Mutating a nanobody against a Clostridium DUF1292 protein

The target is a DUF1292 domain-containing protein from Clostridium: MNHSEFITVYNDAGKKVELELIDVVKLGSDEYVIAGPKDSNEAYAYKAVKRSASEVEYMSIGAGAEFNRVLEKFNSQDH

The starting nanobody, numbered sequentially like the target, is: QVQLVESGGGLVQAGGSLRLSCAASRRLSDRYTMAWFRQAPGKEREFVAKIRWSNGATTYGDSVKGRFTISRDKGKNTVYLQMDSLKPEDTAVYYCAAGKPLGNGYTPEQYAYWGQGTQVTVSS

Predicted starting complex, target first:
């Protein structure tokens, strides 16, 4: 079993935190990562936002319709 | 599809113990969280405990913390709820659930699969 991958995200407070990558969700042209603290049973969705040709930032999506669509897609995936 | 089957419920005296089991019909991926909820008559389903399938990390509802222990056996595709120091207030139908919640995972709507429930009755 491979060791965990970690990513840096911006949380709801706008702070950078390092989280364990759990899964990736795609909705059309948008990409989201599912990530949570190491050793936690919580998982959160972050949107991939391209800042340049080589830089992607992962931003909180809050609550609402976008969150619900990501939640539904995440639960429909088998892997 | 995942089928969940609970067992181990029954009648027990206050202060006693019960162990519930919930068997899944197939191997769960590491992306899943398994949870126990309970529903007393006339009340909404209440979060009891959850465990992340991958790392075994647990969270408990305030009313059961320190008395209940959730655990899993990945080889048997089974989650357990050890209930100690039972109180009459713990009387409820206990439901096993599986899903991939986002956030704290305390709401039933975040879980895709549910067992039919097992009755736990705690007499005074």
């Amino acid at each position: 079993m491979n060791h965990s991958e970690f990513i840096t995200v911006y949380n709801d407070a706008g702070k950078k935190v390092e989280l364990e990558l759990i899964d990736v969700v795609k909705l059309g042209s948008d990409e989201y990562v599912i990530a949570g603290p190491k050793d936690s049973n919580e998982a959160y969705a972050y949107k991939a936002v391209k800042r340049s040709a080589s830089e992607v930032e992962y931003m909180s999506i809050g609550a609402g319709a976008e969150f619900n669509r990501v939640l539904e897609k995440f639960n429909s995936q088998d892997h | 599809q995942v089928q969940l089957v609970e067992s181990g419920g029954g009648l027990v005296q206050a202060g006693g113990s019960l162990r519930l089991s919930c068997a899944a019909s197939r191997r769960l991926s590491d992306r899943y969280t398994m949870a126990w909820f309970r529903q007393a008559p006339g009340k909404e389903r209440e979060f009891v405990a959850k465990i992340r399938w991958s790392n075994g990390a647990t969270t408990y509802g305030d009313s059961v913390k320190g008395r209940f222990t959730i655990s899993r056996d990945k080889g048997k595709n089974t989650v357990y709820l050890q209930m100690d120091s039972l109180k009459p207030e713990d009387t409820a139908v206990y439901y096993c659930a599986a899903g991939k919640p986002l956030g704290n995972g305390y709401t039933p709507e975040q879980y895709a699969y549910w067992g039919q429930g097992t009755q736990v009755t705690v007499s005074s």

All structures here are modelled, and every effect on binding is a prediction rather than a measurement.

What do S29D and T59S do to the nanobody's affinity? They are predicted to raise it. In CDR1, S29 has no steady partner, while D29 rests against target H79. In CDR2, serine keeps threonine's hydrogen bond to target N41. Binder R31 and T58 also gain hydrogen bonds, though K100 loses one. Either mutation could be responsible, and both carry forward as the reference, the best design so far.

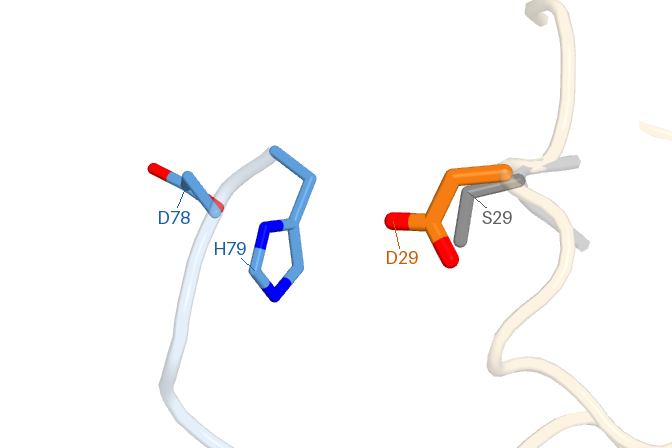
S29D beside target D78 and H79, with the old side chain gray, the new one orange and the target's residues blue. Throughout, dashed lines are the polar contacts of just the one model drawn; the text follows the consensus of the predictions, so the two can differ.

Suppose we introduce K50G and R52Y in CDR2. What happens to binding? It is expected to improve. Glycine gives up lysine's hydrogen bonds to target N41. Tyrosine lies against N41 but drops arginine's contacts with target E20, I22 and S40, including the E20 salt bridge. An aromatic ring may suit this loop, though the contacts alone don't explain the gain. This mutant becomes the reference.

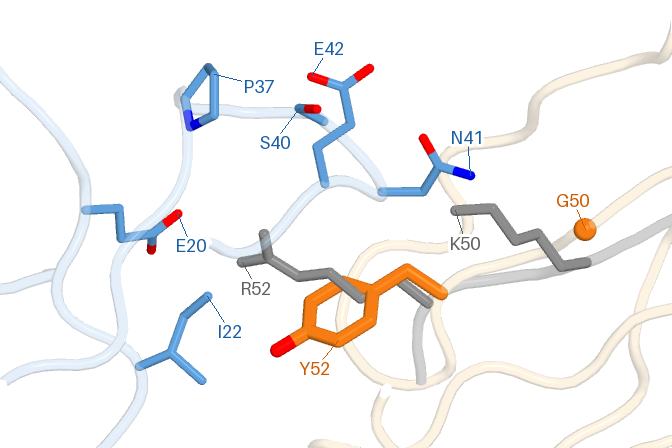
R52Y and K50G near target E20, I22, S40 and N41.

Is the mutant with D29Y and N55R an improvement? No, it is predicted to be a large step backward. Y29 removes a negative charge near target D78 and leans on D78 and H79. In CDR2, R55 trades asparagine's hydrogen bond to the target's S40 backbone for a salt bridge with E20. Both look reasonable on paper, so the drop is unexplained.

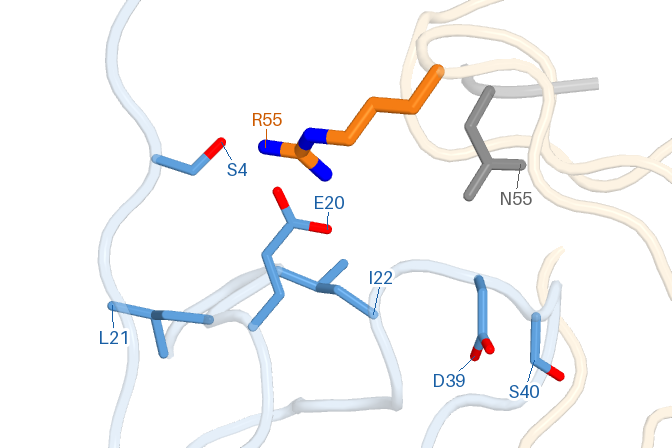
N55R among target E20, I22, D39 and S40.

Are R31L and Q110M favourable changes? No, the prediction is strongly unfavourable, and the mutant has no reliable placement on the target. In the reference, CDR1's R31 forms a salt bridge with target D23 and a hydrogen bond to the I22 backbone, and a leucine side chain can make neither. Q110, in CDR3, lies against target L71, so its replacement may also contribute.

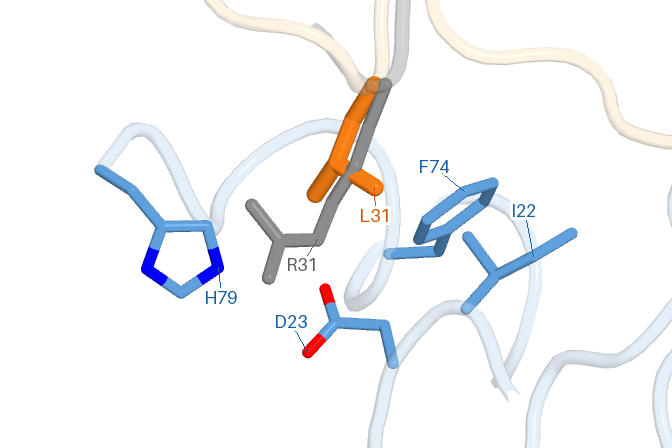
R31L laid onto the reference pose, near target I22, D23, F74 and H79.

How is binding affected by R31K and S59K? Negatively, in the model. K31 stays against target I22, D23 and H79 and reaches F74, but loses arginine's salt bridge and hydrogen bond, so positive charge alone seems insufficient. K59 exchanges a hydrogen bond to target N41 for a salt bridge with E42, which does not rescue the pair.

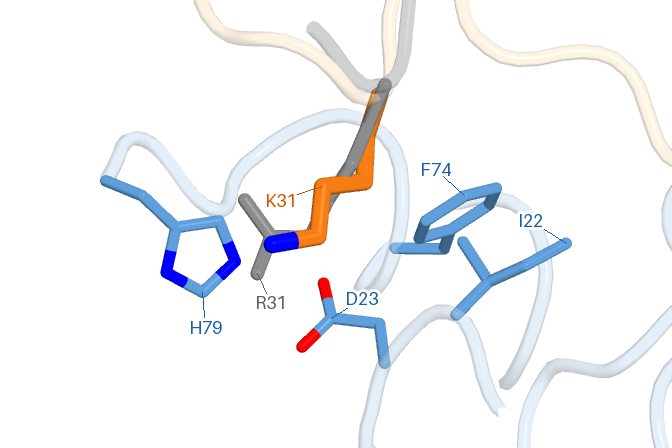
R31K beside target I22, D23, F74 and H79.

After D29Y and L102F, does the nanobody bind more or less tightly? Much less tightly, the model suggests, with no dependable pose. CDR3's L102 normally nestles among target I34, A43, Y44, F67, L71 and F74, a hydrophobic pocket between strands and helix. Phenylalanine may be too bulky there, but D29Y, which again removes the charge near target D78, has already featured in one setback.

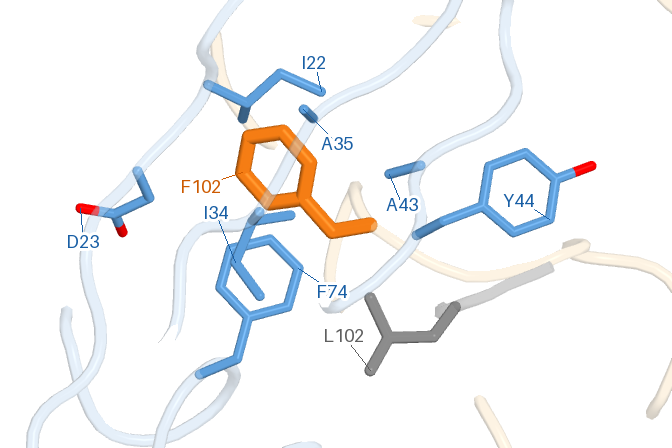
L102F laid onto the reference pose, near target I34, A43, Y44 and F74.

What do N55I and P101Y do to affinity? Predicted affinity falls sharply, and the complex becomes uncertain. Isoleucine's side chain cannot supply N55's hydrogen bond to the target's S40 backbone. CDR3's P101 only grazes target A43, L71 and F74, but its rigid ring may help aim the neighbouring L102.

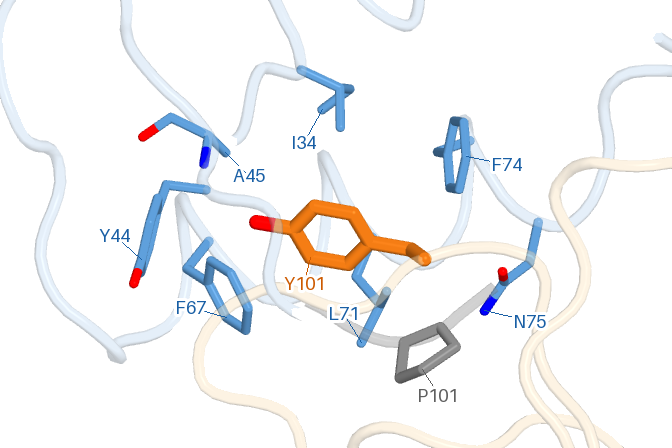
P101Y near target Y44, F67, L71 and F74.

Suppose we make R31S and P101N instead. Binding would probably weaken greatly, as no convincing complex emerges. Serine is uncharged and much too short to reproduce R31's link to target D23. Asparagine, like tyrosine, removes proline's restraint on CDR3, though either mutation could account for the loss.

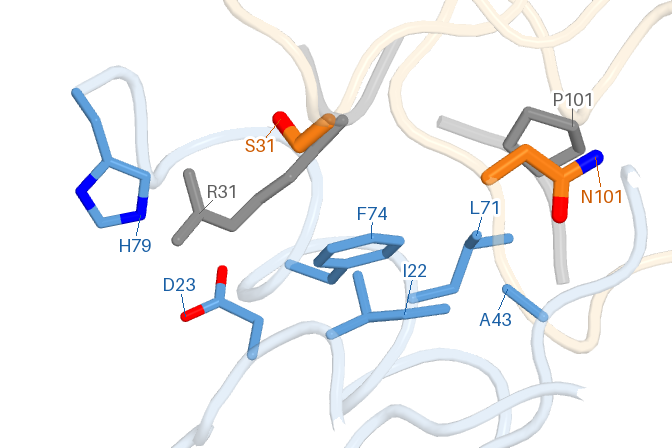
R31S and P101N laid onto the reference pose, near target I22, D23, L71 and F74.

Does combining G99I with L102I beat the reference? No, it is predicted to be far worse, and its position on the target is unresolved. G99, in CDR3, just brushes target N75 and may have no room for a side chain. Isoleucine at 102 is as hydrophobic as leucine, but branches nearer the backbone and may fit the pocket poorly.

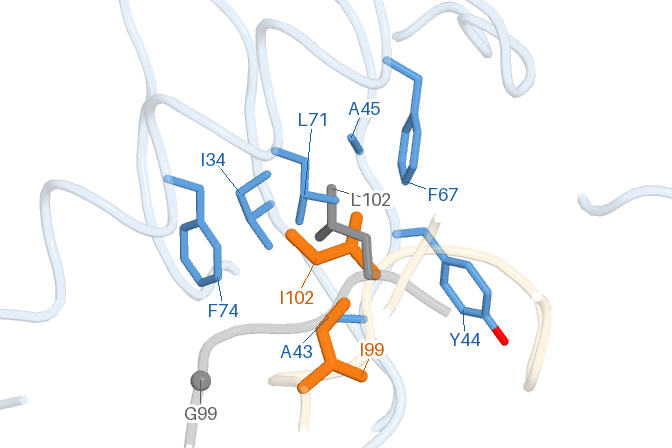
L102I and G99I near target I34, Y44, F67, L71 and F74.

Would G50K and S59T be favourable? Yes, strongly so in the prediction. Both restore starting residues, yet neither holds a steady target contact now, whereas G50 skimmed target N41 and S59 hydrogen-bonded to it. The whole pose shifts. Binder L102 additionally reaches target A45 and V70, and K100 regains a hydrogen bond to the target's F74 backbone. Meanwhile, binder R31 lets go of target D23, and N55 of target S40. Better seating of CDR3 plausibly outweighs those losses. This is the new reference.

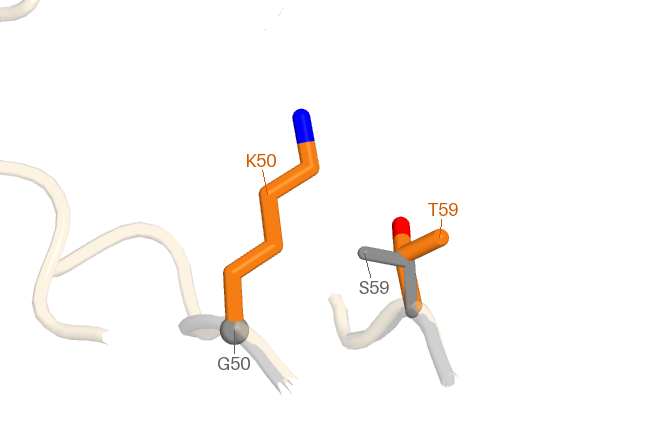
S59T and G50K, with the old binder laid onto the new pose and no target residue close enough to draw.

How does binding respond to R26D and N104I? Very badly, according to the model, which cannot settle on a pose. CDR1's R26 forms a salt bridge with target D78, and aspartate would turn that attraction into repulsion. CDR3's N104 has only glancing contact with target E42 and Y44, so isoleucine's part is less clear.

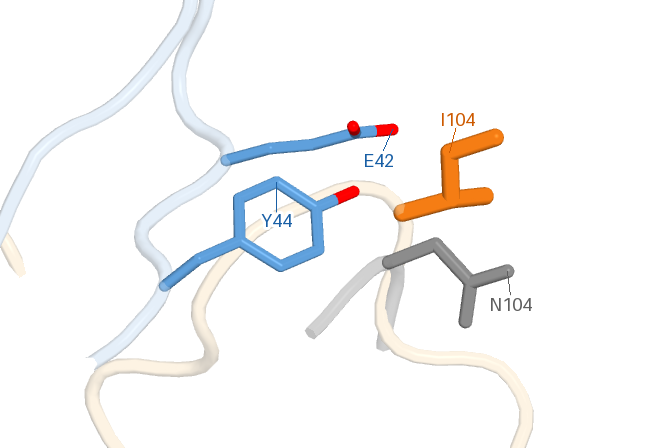
N104I laid onto the reference pose, beside target E42 and Y44.

With R31H and L102V, is binding tighter or looser? It is predicted to be far looser, with no trustworthy docking. Histidine replaces an arginine that now just rests on target I22. Valine is shorter than leucine and probably underfills the pocket, consistent with a site that is particular about shape.

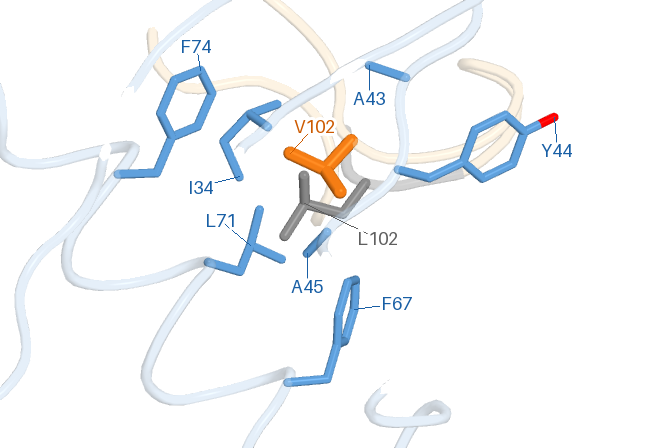
L102V among target I34, Y44, A45, F67, L71 and F74.

What do R26N and Y52P do to affinity? They lower it greatly in the prediction and leave the binding mode in doubt. Neutral asparagine cannot keep R26's salt bridge with target D78. Proline removes the ring lying on target N41 and may also distort CDR2.

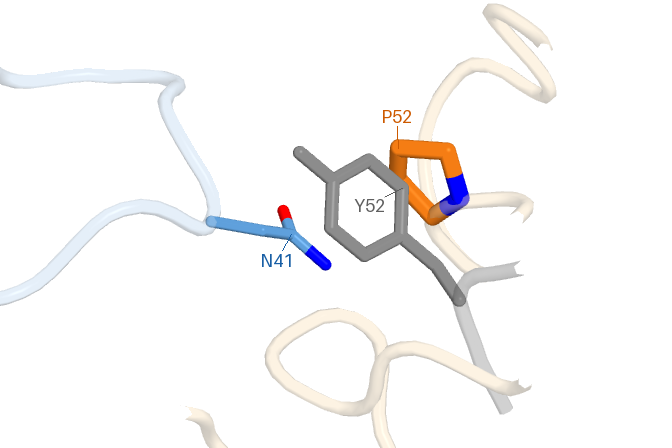
Y52P beside target N41.

Suppose the mutations are R31M and K100L. Binding is expected to weaken severely, and no credible pose appears. Methionine might mimic R31's contact with target I22, but lacks its polar tip. CDR3's K100 lies along target F74 and N75 and hydrogen-bonds to the F74 backbone, which leucine's side chain cannot do.

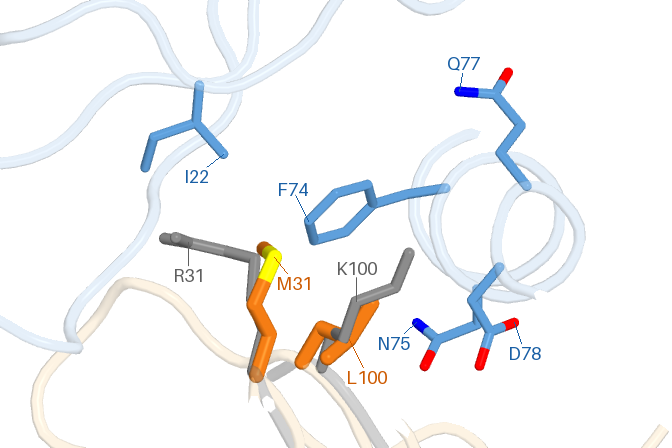
K100L and R31M laid onto the reference pose, near target I22, F74, N75 and D78.

Is the mutant with Y52S and Q110Y a step forward? No, the model puts it a long way back. Serine hardly reaches target N41, where tyrosine sat snugly. Y110 settles against target F67, which glutamine only skirted. Losing the ring at 52 may cost more than that gains, or the new ring may itself be unwelcome.

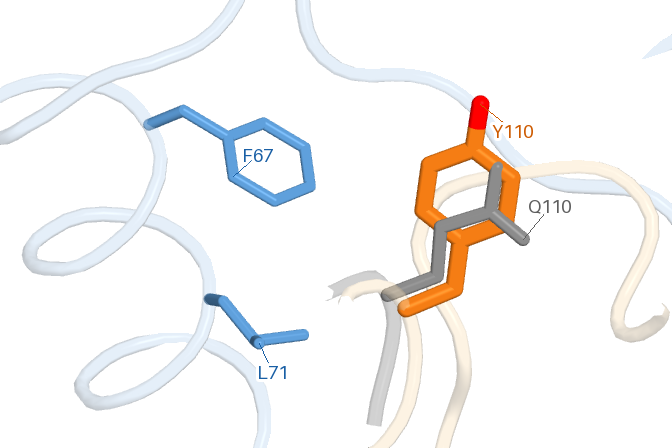
Q110Y beside target F67 and L71.

Could Y32H and K100V be good for binding? No, they are predicted to be unfavourable. In CDR1, histidine loses tyrosine's hydrogen bond to target D78. V100 still touches target F74 and keeps its own backbone's bond to N75, but the hydrogen bond to F74 disappears. Binder L102 also loses contact with target A45. Polar links near the end of the target's helix appear to matter.

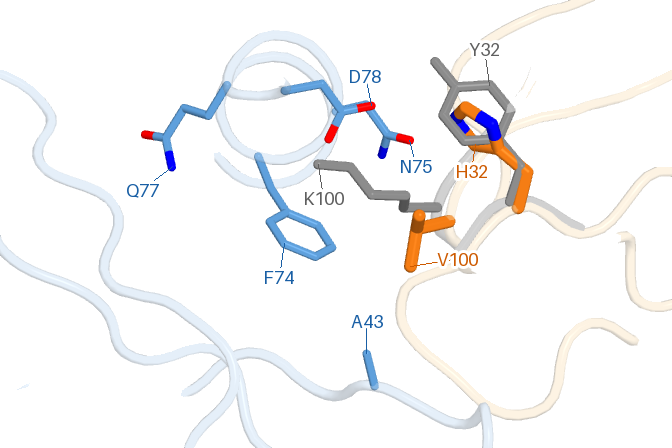
K100V and Y32H near target F74, N75, Q77 and D78.

How is binding affected by R31K and G103L? It is predicted to suffer heavily, with no well-defined complex. Lysine replaces the arginine lying on target I22. CDR3's G103 makes a backbone-to-backbone hydrogen bond with target A43, a close approach that a leucine side chain could obstruct.

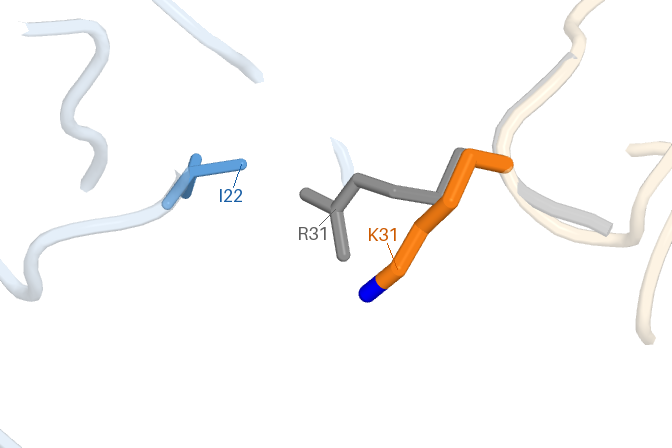
R31K laid onto the reference pose, beside target I22.

After G103F and E109I, does the nanobody hold on more or less firmly? Far less firmly, the model suggests, and again the pose is unreliable. Phenylalanine is another bulky replacement where glycine meets target A43, so crowding is plausible. CDR3's E109 is only marginally in contact with target F67 and L71, and isoleucine's effect cannot be separated out.

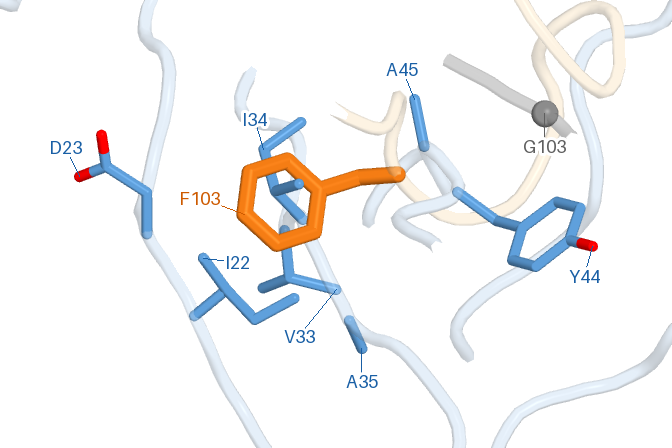
G103F laid onto the reference pose, near target I34, A35, Y44 and A45.

The best design is the one reached by restoring K50 and T59. It differs from the start only by S29D and R52Y, has a confidently modelled interface, and is predicted to bind far better: QVQLVESGGGLVQAGGSLRLSCAASRRLDDRYTMAWFRQAPGKEREFVAKIYWSNGATTYGDSVKGRFTISRDKGKNTVYLQMDSLKPEDTAVYYCAAGKPLGNGYTPEQYAYWGQGTQVTVSS

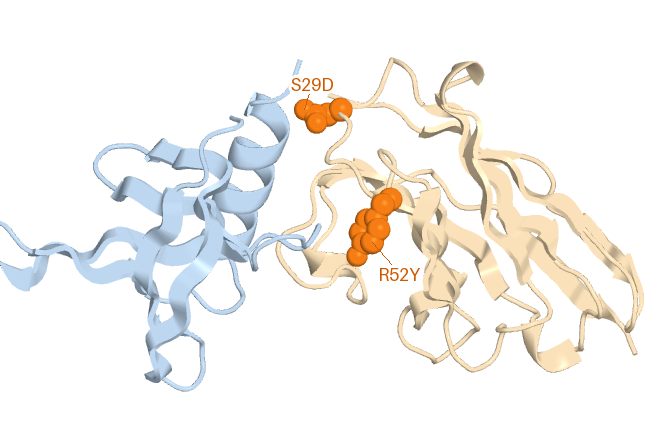
The final complex, with the target pale blue, the binder pale orange and the side chains that differ from the start as orange spheres.

So what does this target want? The predictions favor an interface centred on CDR3, with leucine at 102 in the pocket lined by target I34, A43, Y44, A45, F67, V70, L71 and F74. Around it, they favor lysine at 100 bonding to the target's helix, proline at 101, and glycine at 103 against the target's A43 backbone. Binder A112 and Y113 add contacts at target N75.

In CDR1, they favor a positive R26 and a hydrogen-bonding Y32 facing target D78, arginine at 31 on target I22, and aspartate over tyrosine at 29, despite the like charge nearby. In CDR2, they favor aromatic Y52 against target N41, supported by K50 and T59.

Since every mutant carries a pair of mutations, individual blame remains an inference. Still, the predictions argue against reshaping L102, adding bulk at glycines 99 and 103, replacing R31 or P101, or stripping the polar groups from 26, 32 and 100. They also suggest that a new salt bridge at the edge is worth less than a well-seated CDR3.